Side-chain replacements in an antibody against the immunity factor for TNT

The target was the Mycolicibacterium immunity factor for TNT, or possibly one domain of it: MNPLSPYRELMSWANRAGYSVTPTDQTNATVFWSDPGGEIRYYCRNEYGQRVSLTRVTREGPEELVLIAATNEVLQRYLIGRFGNVIRDELGLDVLRAPWTVDQVAEGYAVTDMGDDGCRALLRDGSVVAKAPEATLSLLTLVPLSHYMRLSIADLMDSFLDPHGAPLLENGHYA

The starting binder was an antibody Fv with a heavy chain (HC) and a light chain (LC): VH: EVQLVESGGGLVQPGGSLRLSCAASGFAFSSSAMSWVRQAPGKGPEWVANITALGLTTHYVDSVKGRFTISRDNAKNSLYLQMNSLRAEDTAVYYCARTDVDYGYMDYWGQGTLVTVSS VL: DIQMTQSPSSLSASVGDRVTVTCRASEFIDRYLNWYQQKPGKAPKVLIYATIVLQSGVPSRFSGSGSGTDFTLTISSLQPEDFATYYCQQSGKKPFTFGQGTKLEIK

Folding the sequences together gives this model.
Amino acid sequence: MNPLSPYRELMSWANRAGYSVTPTDQTNATVFWSDPGGEIRYYCRNEYGQRVSLTRVTREGPEELVLIAATNEVLQRYLIGRFGNVIRDELGLDVLRAPWTVDQVAEGYAVTDMGDDGCRALLRDGSVVAKAPEATLSLLTLVPLSHYMRLSIADLMDSFLDPHGAPLLENGHYA
Amino acid sequence: EVQLVESGGGLVQPGGSLRLSCAASGFAFSSSAMSWVRQAPGKGPEWVANITALGLTTHYVDSVKGRFTISRDNAKNSLYLQMNSLRAEDTAVYYCARTDVDYGYMDYWGQGTLVTVSS
Amino acid sequence: DIQMTQSPSSLSASVGDRVTVTCRASEFIDRYLNWYQQKPGKAPKVLIYATIVLQSGVPSRFSGSGSGTDFTLTISSLQPEDFATYYCQQSGKKPFTFGQGTKLEIK
């Protein structure tokens, strides 16, 4: 089963960032891969329950965990942001100055300390929304994601196309 | 292993032209933004120009606008800097560097090629 | 353009010392601040990006802090191989700009 049944919008978004999508590979993963040689690959896989994982492989590096998401909707938002930054760069828009410290996490969300599994967790009302590895890198993943979670897919995509990042940002500050 | 090898530097008179090349290997060149950074003797680095991974957008420091042109050929894993109307203040070691799209740091640099513009 | 001012311009320290270098931006750059080490005859090498994130392979004695306009690089226990010039670089706005450098000499 494809963990991210191709959403028309996400596939088109990835294409704008120079990534092609294989809906189901031999390992039953959805793969986003960089053109032309696939030297960067993101593997999306179903885990236990509704959880999905995202891993990344580069040309000479090992496969590394990027995110474990509670649902495919969480992972979809992460990927919109991931590819959205690339799209902004290609359009010549300024870098989108998203939050990335523990105290900047979106209202209603919290980021945990590092757990024994080597990950921080993003929580909403005490429930895990996502996990990401590494002590400081996880903040760059989870804090922006908490803000992405507050928007519709359409509004999130619009934010990455807007010169000032609206509605994700308002007057250069987090909404 | 990531490799960036610059070439095309040399001695040129003011008003002259040079074309620098950077051969890339060991990474996803077509998925990486690239920059040229120069460093004059005894000075800190100066970012000169940047080109996006797909090549749709370029940026330049004001002192080189209209004189320098950054380009890339993703099929050849190559980055270029065409330098026209050279001035003495353009004398520097020129580096090509892989540039992070998200945070703008340059994580791999070549060893550089020397450009000398004699007055 | 955003001007980056480093201090001190040079300093001497002994192996084992805690060393700090500061960097000030002429306008708000949030956390878009990167630190580089450069040894004589070599290209710069990134140590820290996004103010706080240690680049892979960089020893844990290096750390970064700050936000907005004021930033600090810290070496918690100086080693002989840390003799170098250190540069900050902002990436909050193009053109990207570097500080003038801090030369660290080991006594």
């Amino acid at each position: 089963m494809n963990p991210l049944s191709p959403y028309r919008e996400l596939m088109s978004w990835a294409n704008r960032a120079g990534y092609s999508v294989t809906p189901t590979d031999q390992t039953n993963a959805t793969v986003f891969w960089s053109d032309p040689g696939g030297e960067i690959r993101y593997y999306c896989r179903n885990e236990y329950g509704q959880r999905v994982s995202l891993t990344r492989v580069t040309r000479e590096g090992p496969e590394e965990l990027v995110l474990i998401a509670a649902t495919n909707e969480v992972l979809q938002r992460y990927l919109i942001g991931r590819f959205g930054n690339v799209i902004r760069d290609e359009l010549g828009l300024d870098v989108l100055r998203a939050p990335w410290t523990v105290d900047q996490v979106a209202e209603g969300y919290a980021v945990t300390d590092m757990g024994d599994d080597g990950c921080r967790a993003l929580l909403r009302d005490g429930s895990v929304v996502a996990k990401a590895p590494e002590a400081t890198l996880s903040l760059l993943t989870l804090v922006p994601l908490s803000h992405y979670m507050r928007l519709s897919i359409a509004d999130l995509m619009d934010s990455f196309l807007d010169p000032h990042g609206a509605p994700l940002l308002e007057n250069g500050h987090y909404a | 292993e990531v490799q960036l090898v610059e070439s095309g530097g040399g001695l040129v008179q003011p008003g002259g032209s040079l074309r620098l090349s950077c051969a890339a290997s060991g990474f996803a060149f077509s998925s990486s933004a690239m920059s040229w950074v120069r460093q004059a003797p005894g000075k800190g680095p100066e970012w000169v120009a940047n080109i996006t991974a797909l090549g749709l957008t370029t940026h330049y420091v004001d002192s080189v606008k209209g004189r320098f042109t950054i380009s890339r050929d993703n099929a050849k894993n190559s980055l270029y800097l065409q330098m026209n109307s050279l001035r003495a203040e353009d004398t520097a070691v020129y580096y090509c560097a892989r540039t992070d799209v998200d945070y703008g740091y340059m994580d791999y640099w070549g060893q550089g090629t020397l450009v000398t513009v004699s007055s | 353009d955003i001007q980056m001012t480093q201090s001190p311009s040079s300093l001497s320290a002994s192996v084992g010392d805690r060393v700090t270098v500061t960097c000030r931006a002429s306008e708000f750059i949030d956390r878009y601040l990167n630190w580089y080490q450069q040894k004589p005859g070599k290209a710069p090498k990134v140590l820290i990006y996004a103010t706080i994130v240690l680049q892979s392979g960089v020893p844990s004695r290096f750390s970064g802090s700050g936000s907005g306009t004021d930033f600090t690089l810290t070496i918690s226990s100086l080693q002989p191989e840390d003799f170098a010039t250190y540069y900050c670089q902002q990436s909050g706005k193009k053109p990207f700009t570097f500080g003038q450098g801090t030369k660290l000499e080991i006594k």

The site centred on a target helix carrying D89 and E90 and the loop that followed it through R97 and W100. HC CDR-H2 gathered around E90, CDR-H1 lay near E39 and I40, and CDR-H3 reached R82, N85 and L140. LC CDR-L1 and CDR-L3 faced the loop. Residues labelled HC or LC are the antibody's, numbered sequentially along each chain; the others are the target's. All structures and binding effects were computed, and none was measured.

The first mutant combined HC A to K at position 53, L to H at 54 and T to H at 57. All three original residues hydrogen-bonded to E90. Judged against the start, its predicted hold was far looser. HC K53 bonded to the A17 backbone and HC H54 and H57 still bonded to E90, but the backbone bonds from HC 53, 54 and 56 were gone. The new side chains probably disturbed the loop's fit around this glutamate.

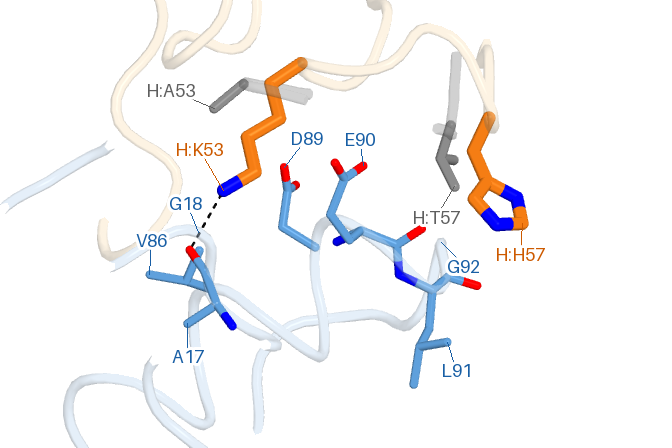
HC T to H at 57 and A to K at 53 near A17, E90 and G92, with old side chains gray, new ones orange and target residues blue. Throughout, dashed lines are the polar contacts of just the one model drawn; the text counts only contacts that most of the models share.

The next replacement was LC G to L at position 92, where the glycine backbone had bonded to R97. This form was predicted to grip more tightly and became the best design so far. Leucine lay against R97, while the backbone bonds to that residue disappeared. Arginine has a long hydrocarbon stem, and covering it apparently outweighed their loss.

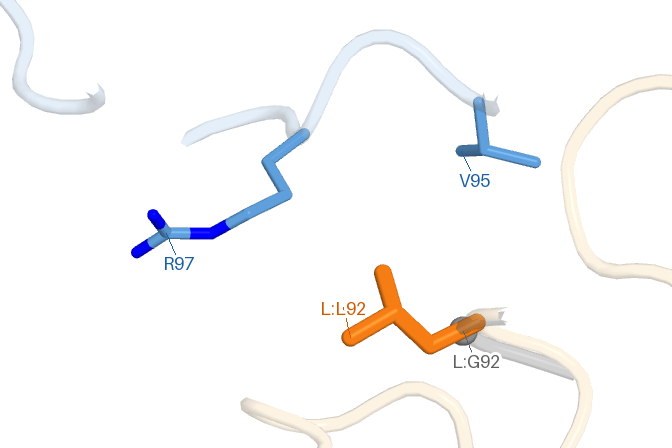
LC G to L at 92 beside V95 and R97.

Building on LC L92, a mutant joined HC L to D at 54, HC R to Y at 98 and LC Y to D at 32. The leucine had touched G18 and E90, the arginine had paired with E60, and the tyrosine had covered V95 and R97. For predicted binding, the set was severely detrimental. No reliable bound arrangement emerged. An aspartate beside E90 could be repelled, though the other replacements may have mattered as much.

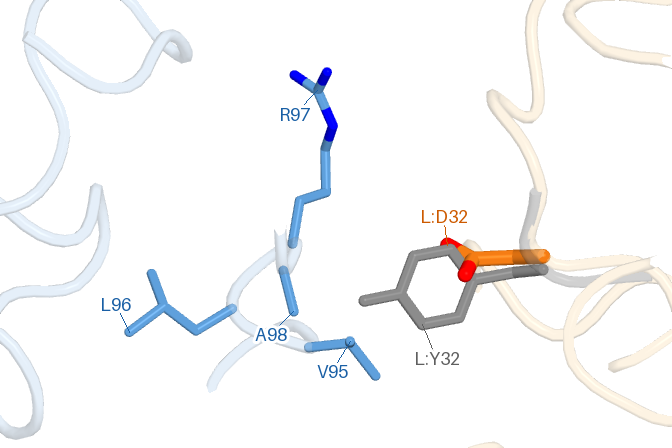
LC Y to D at 32 near V95 and R97, with the mutant superposed on the earlier design's pose.

LC Y to R at 32 was then tried alone. Besides covering V95 and R97, the tyrosine had bonded to the A98 backbone. With arginine present, the hold was expected to loosen. It kept only V95, and LC D30 and L92 also lost R97. The ring probably organized this patch in a way that a flexible side chain sharing R97's charge could not.

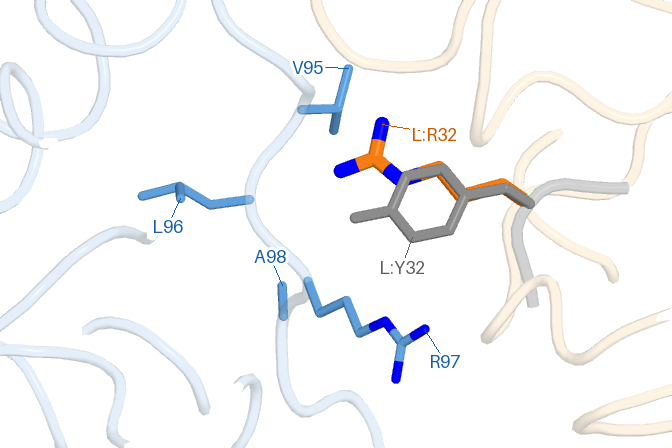
LC Y to R at 32 beside V95, R97 and A98.

Another mutant carried HC T to N at 52, G to F at 55 and R to S at 98, plus LC D to S at 30. HC T52 had bonded to E90 and HC G55 had grazed it, while HC R98 and LC D30 had formed salt bridges with E60 and R97. Here predicted binding fell sharply. The complex could not be modelled reliably, so crowding near E90 and the removal of charge pairs were only possible causes.

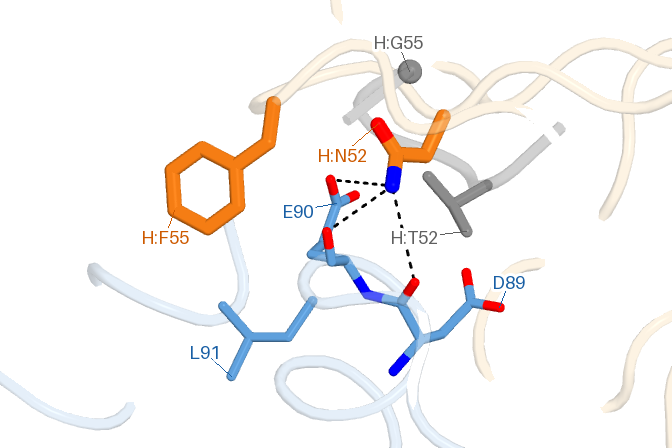
HC T to N at 52 and G to F at 55 near D89 and E90.

Next came HC T to S at 52 and A to P at 53, with LC R to G at 31 and I to Y at 52. The HC pair had bonded to E90, and the LC pair had rested against W100. Judged against the best design so far, the modelled hold was looser. Serine kept its contacts and tyrosine added a bond to the W100 backbone, but proline and glycine only skimmed the target. Those losses seemed to outweigh the gains.

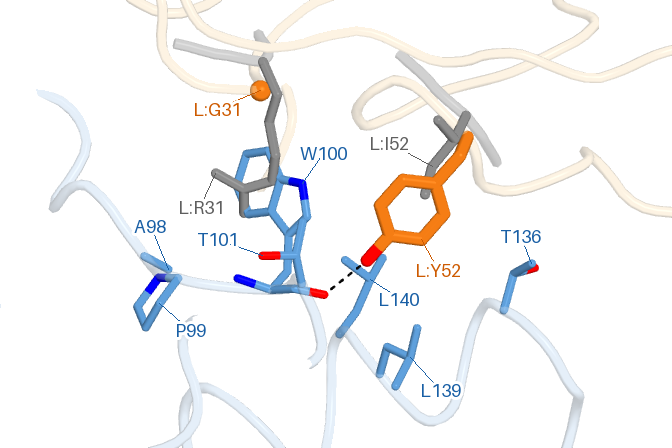
LC I to Y at 52 and R to G at 31 around W100 and T136.

HC A to P at 53 was also tested alone, replacing the alanine whose backbone bonded to E90. The proline form was predicted to grip less tightly. The bond vanished while the other contacts stayed. Proline has no backbone NH to donate to a carboxylate, which was the likely reason.

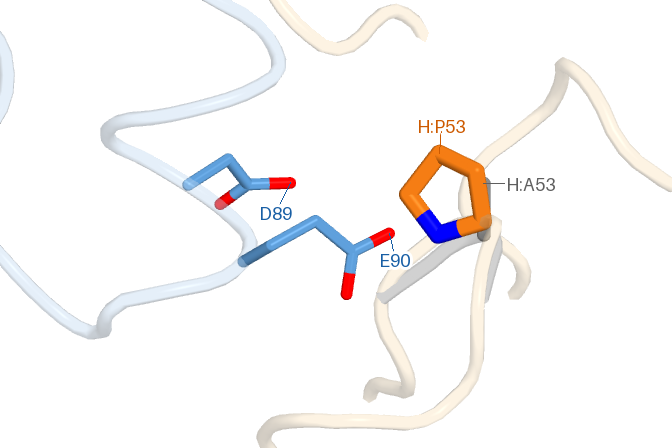
HC A to P at 53 beside D89 and E90.

A further mutant combined HC A to S at 28, S to G at 30, T to S at 52 and Y to F at 103. The old residues had contacted E39 and I40, D35, D89 and E90, and L140, respectively. For predicted binding, the set was about neutral and was not kept. HC S28 bonded to S34 and D35 as HC G30 let go, possibly an even trade. Positions 52 and 103 kept their contacts, suggesting that the threonine methyl and tyrosine hydroxyl were dispensable.

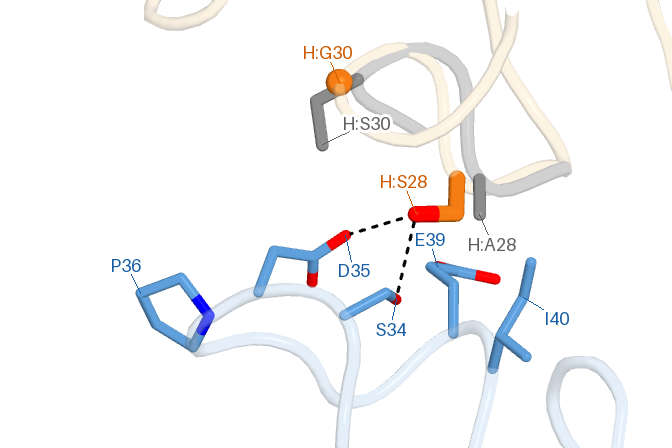
HC A to S at 28 and S to G at 30 near S34, D35, E39 and I40.

HC T to S at 52 then appeared with HC L to R at 56 and T to A at 57. All three had bonded to E90, and HC T57 had also contacted G92. With these present, the hold was expected to tighten, and the mutant became the best design so far. Positions 52 and 56 kept their contacts, alanine settled against E90, and HC H59 now bonded to the G92 backbone. A smaller residue at 57 may have admitted the histidine, and arginine may have suited the acidic surroundings, but neither was tested alone.

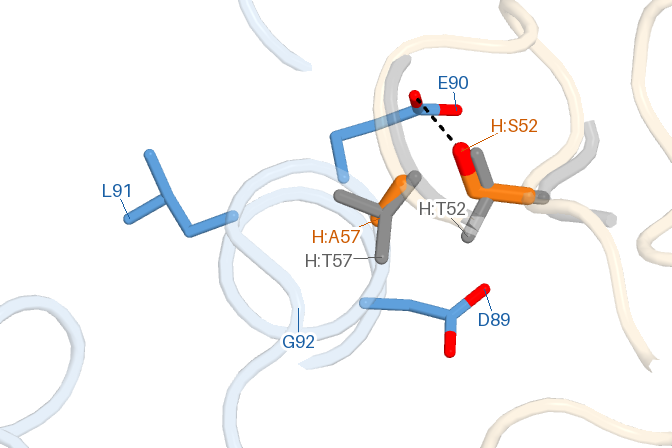
HC T to A at 57 and T to S at 52 near D89, E90 and G92.

On that background, LC K to R at 94 replaced a lysine paired with D89. Here predicted binding stayed about steady, and lysine was retained. Arginine bridged both D89 and D94 and bonded to the L93 backbone. The added contacts brought no clear gain, perhaps because water competes for such polar groups.

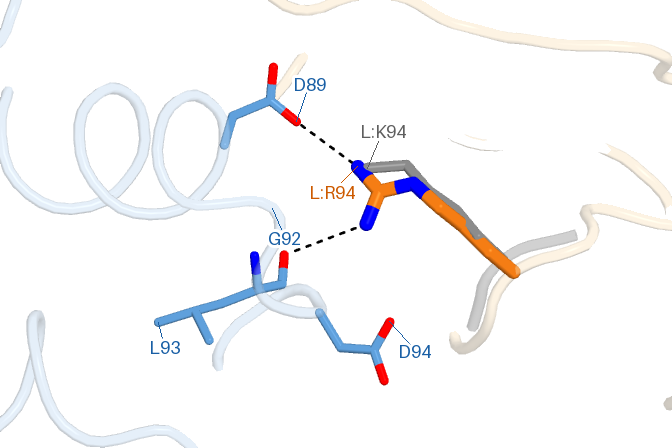
LC K to R at 94 near D89, L93 and D94.

The following mutant had HC R to Y at 98 and LC Y to V at 49 and V to S at 53. HC R98 had no stable target partner by then, LC Y49 had brushed L137, and LC V53 had lain against T136 and L137. Judged against the best design so far, its computed hold was looser. None of the new residues engaged the target consistently. Uncovering the nonpolar surface around L137 was a plausible cost.

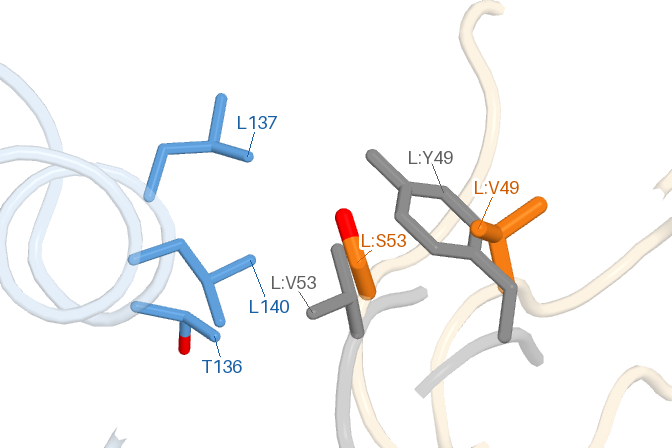
LC V to S at 53 and Y to V at 49 near T136, L137 and L140.

Then came HC S to T at 31, N to R at 50 and A to T at 57, with LC R to I at 31. HC S31 had skimmed S34, D35 and I40, HC N50 had no stable partner, HC A57 had touched E90, and LC R31 had contacted A98 and W100. This form was predicted to grip less tightly. HC R50 gained a salt bridge with D89, but LC I31 lost A98. With threonine restored at 57, HC H59 also lost G92, consistent with the two competing for that spot.

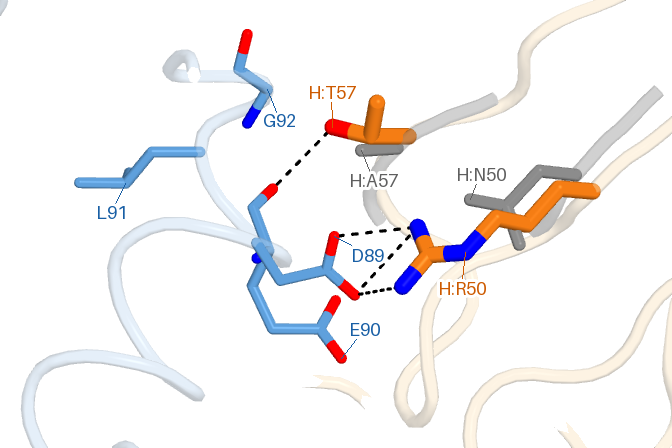
HC A to T at 57 and N to R at 50 near D89, E90 and G92.

HC S to G at 30, on its own, removed a serine that only grazed D35. For predicted binding it was about neutral, and serine stayed. Glycine made no lasting contact, so this position probably contributed little.

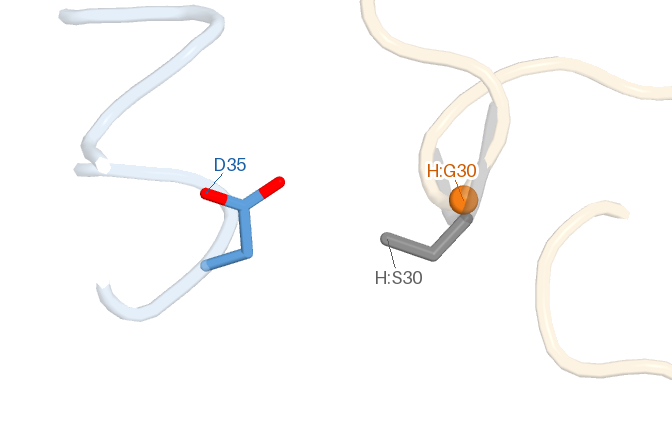
HC S to G at 30 beside D35.

Another set joined HC S to D at 31 and R to H at 56 with LC D to Y at 30 and V to I at 53. The old residues had, in order, skimmed the S34 patch, bonded to E90, paired with R97 and touched T136 and L137. With this set present, the hold was expected to loosen. HC D31 bonded to S34, HC H56 added a bond to E90 and LC I53 reached L140. However, LC Y30 could not keep the salt bridge, and LC F28 and L92 lost R97, which was probably the greater cost.

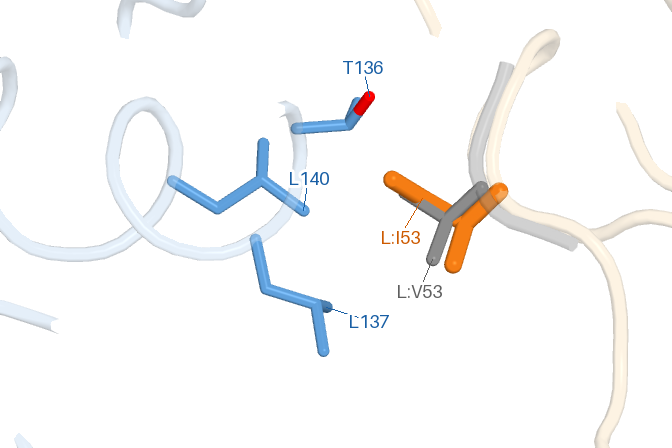
LC V to I at 53 beside T136, L137 and L140.

HC H to D at 59 was combined with LC F to W at 28, Y to D at 32 and I to L at 52. The histidine had bonded to G92, both aromatic rings had covered R97, and the isoleucine had touched W100 and T136. Here predicted binding dropped. LC D32 formed a salt bridge with R97, but LC positions 28, 30 and 92 all lost that residue, while HC 59 lost G92 and LC 52 lost T136. The new charge pair apparently could not compensate.

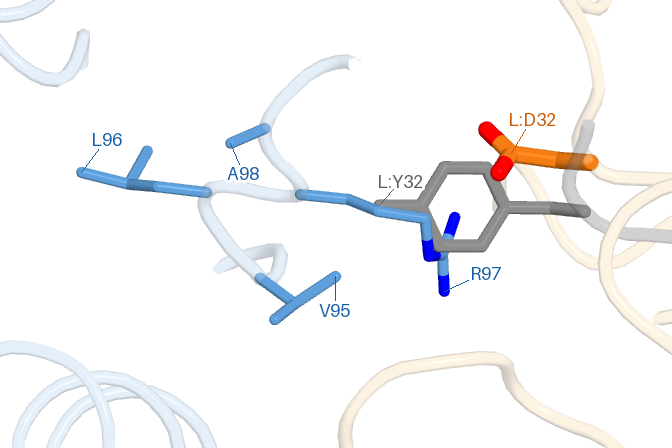
LC Y to D at 32 beside V95, R97 and A98.

A mutant then brought together HC A to P at 28, L to F at 54 and Y to F at 103, with LC K to R at 94. The old residues had contacted E39 and I40, E90, L140, and D89, respectively. Judged against the best design so far, its predicted hold was firmer, and it was kept. HC P28 extended to T58 and R59, and HC F54 spread over A17 and G18 while preserving its backbone bond to E90. HC F103 stayed on L140, and LC R94 again reached D94. Those last two replacements had appeared in neutral mutants, so the wider contact at 28 and 54 was the likelier, though unproven, source of the gain.

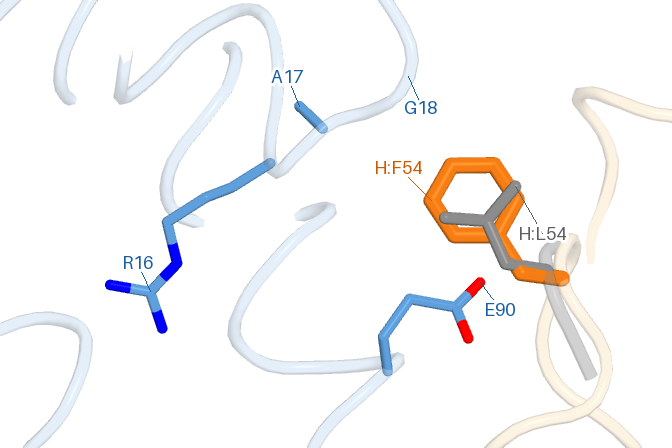
HC L to F at 54 near A17, G18 and E90.

This was the best design overall, with a confidently modelled interface and far stronger predicted binding than the start. It carried HC P28, S52, F54, R56, A57 and F103, and LC L92 and R94.

Its sequence was: VH: EVQLVESGGGLVQPGGSLRLSCAASGFPFSSSAMSWVRQAPGKGPEWVANISAFGRATHYVDSVKGRFTISRDNAKNSLYLQMNSLRAEDTAVYYCARTDVDFGYMDYWGQGTLVTVSS VL: DIQMTQSPSSLSASVGDRVTVTCRASEFIDRYLNWYQQKPGKAPKVLIYATIVLQSGVPSRFSGSGSGTDFTLTISSLQPEDFATYYCQQSLKRPFTFGQGTKLEIK

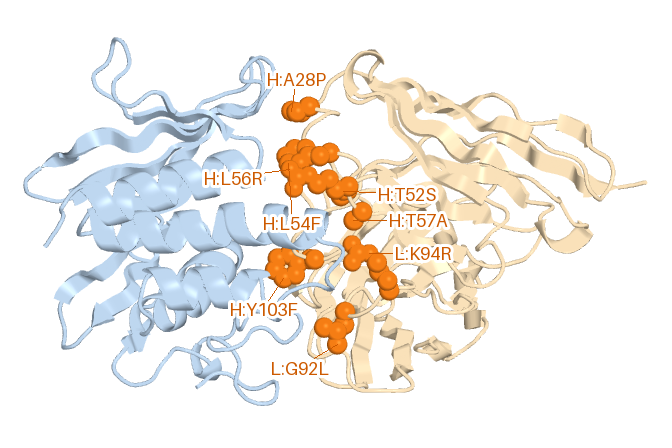
The whole final complex, with the target pale blue, the binder pale orange and side chains that differ from the start as orange spheres.

The predictions favored a binder that held both E90 and R97. At E90, they favored a small hydroxyl side chain at HC 52 and intact backbone bonds from HC 53, 54 and 56, with alanine at 57 and histidine at 59 beside G92. At R97, they favored aromatic rings at LC 28 and 32, leucine at LC 92 and aspartate at LC 30. Around these, the best design placed nonpolar side chains at HC 28, 54 and 103 and LC 52 and 53, an acid at HC 102 facing R82, and a basic residue at LC 94 facing D89. The clearest things to avoid were proline at HC 53 and arginine at LC 32. More broadly, the predictions disfavored gaining hydrogen bonds or salt bridges at the expense of the fit around E90 or the cover over R97.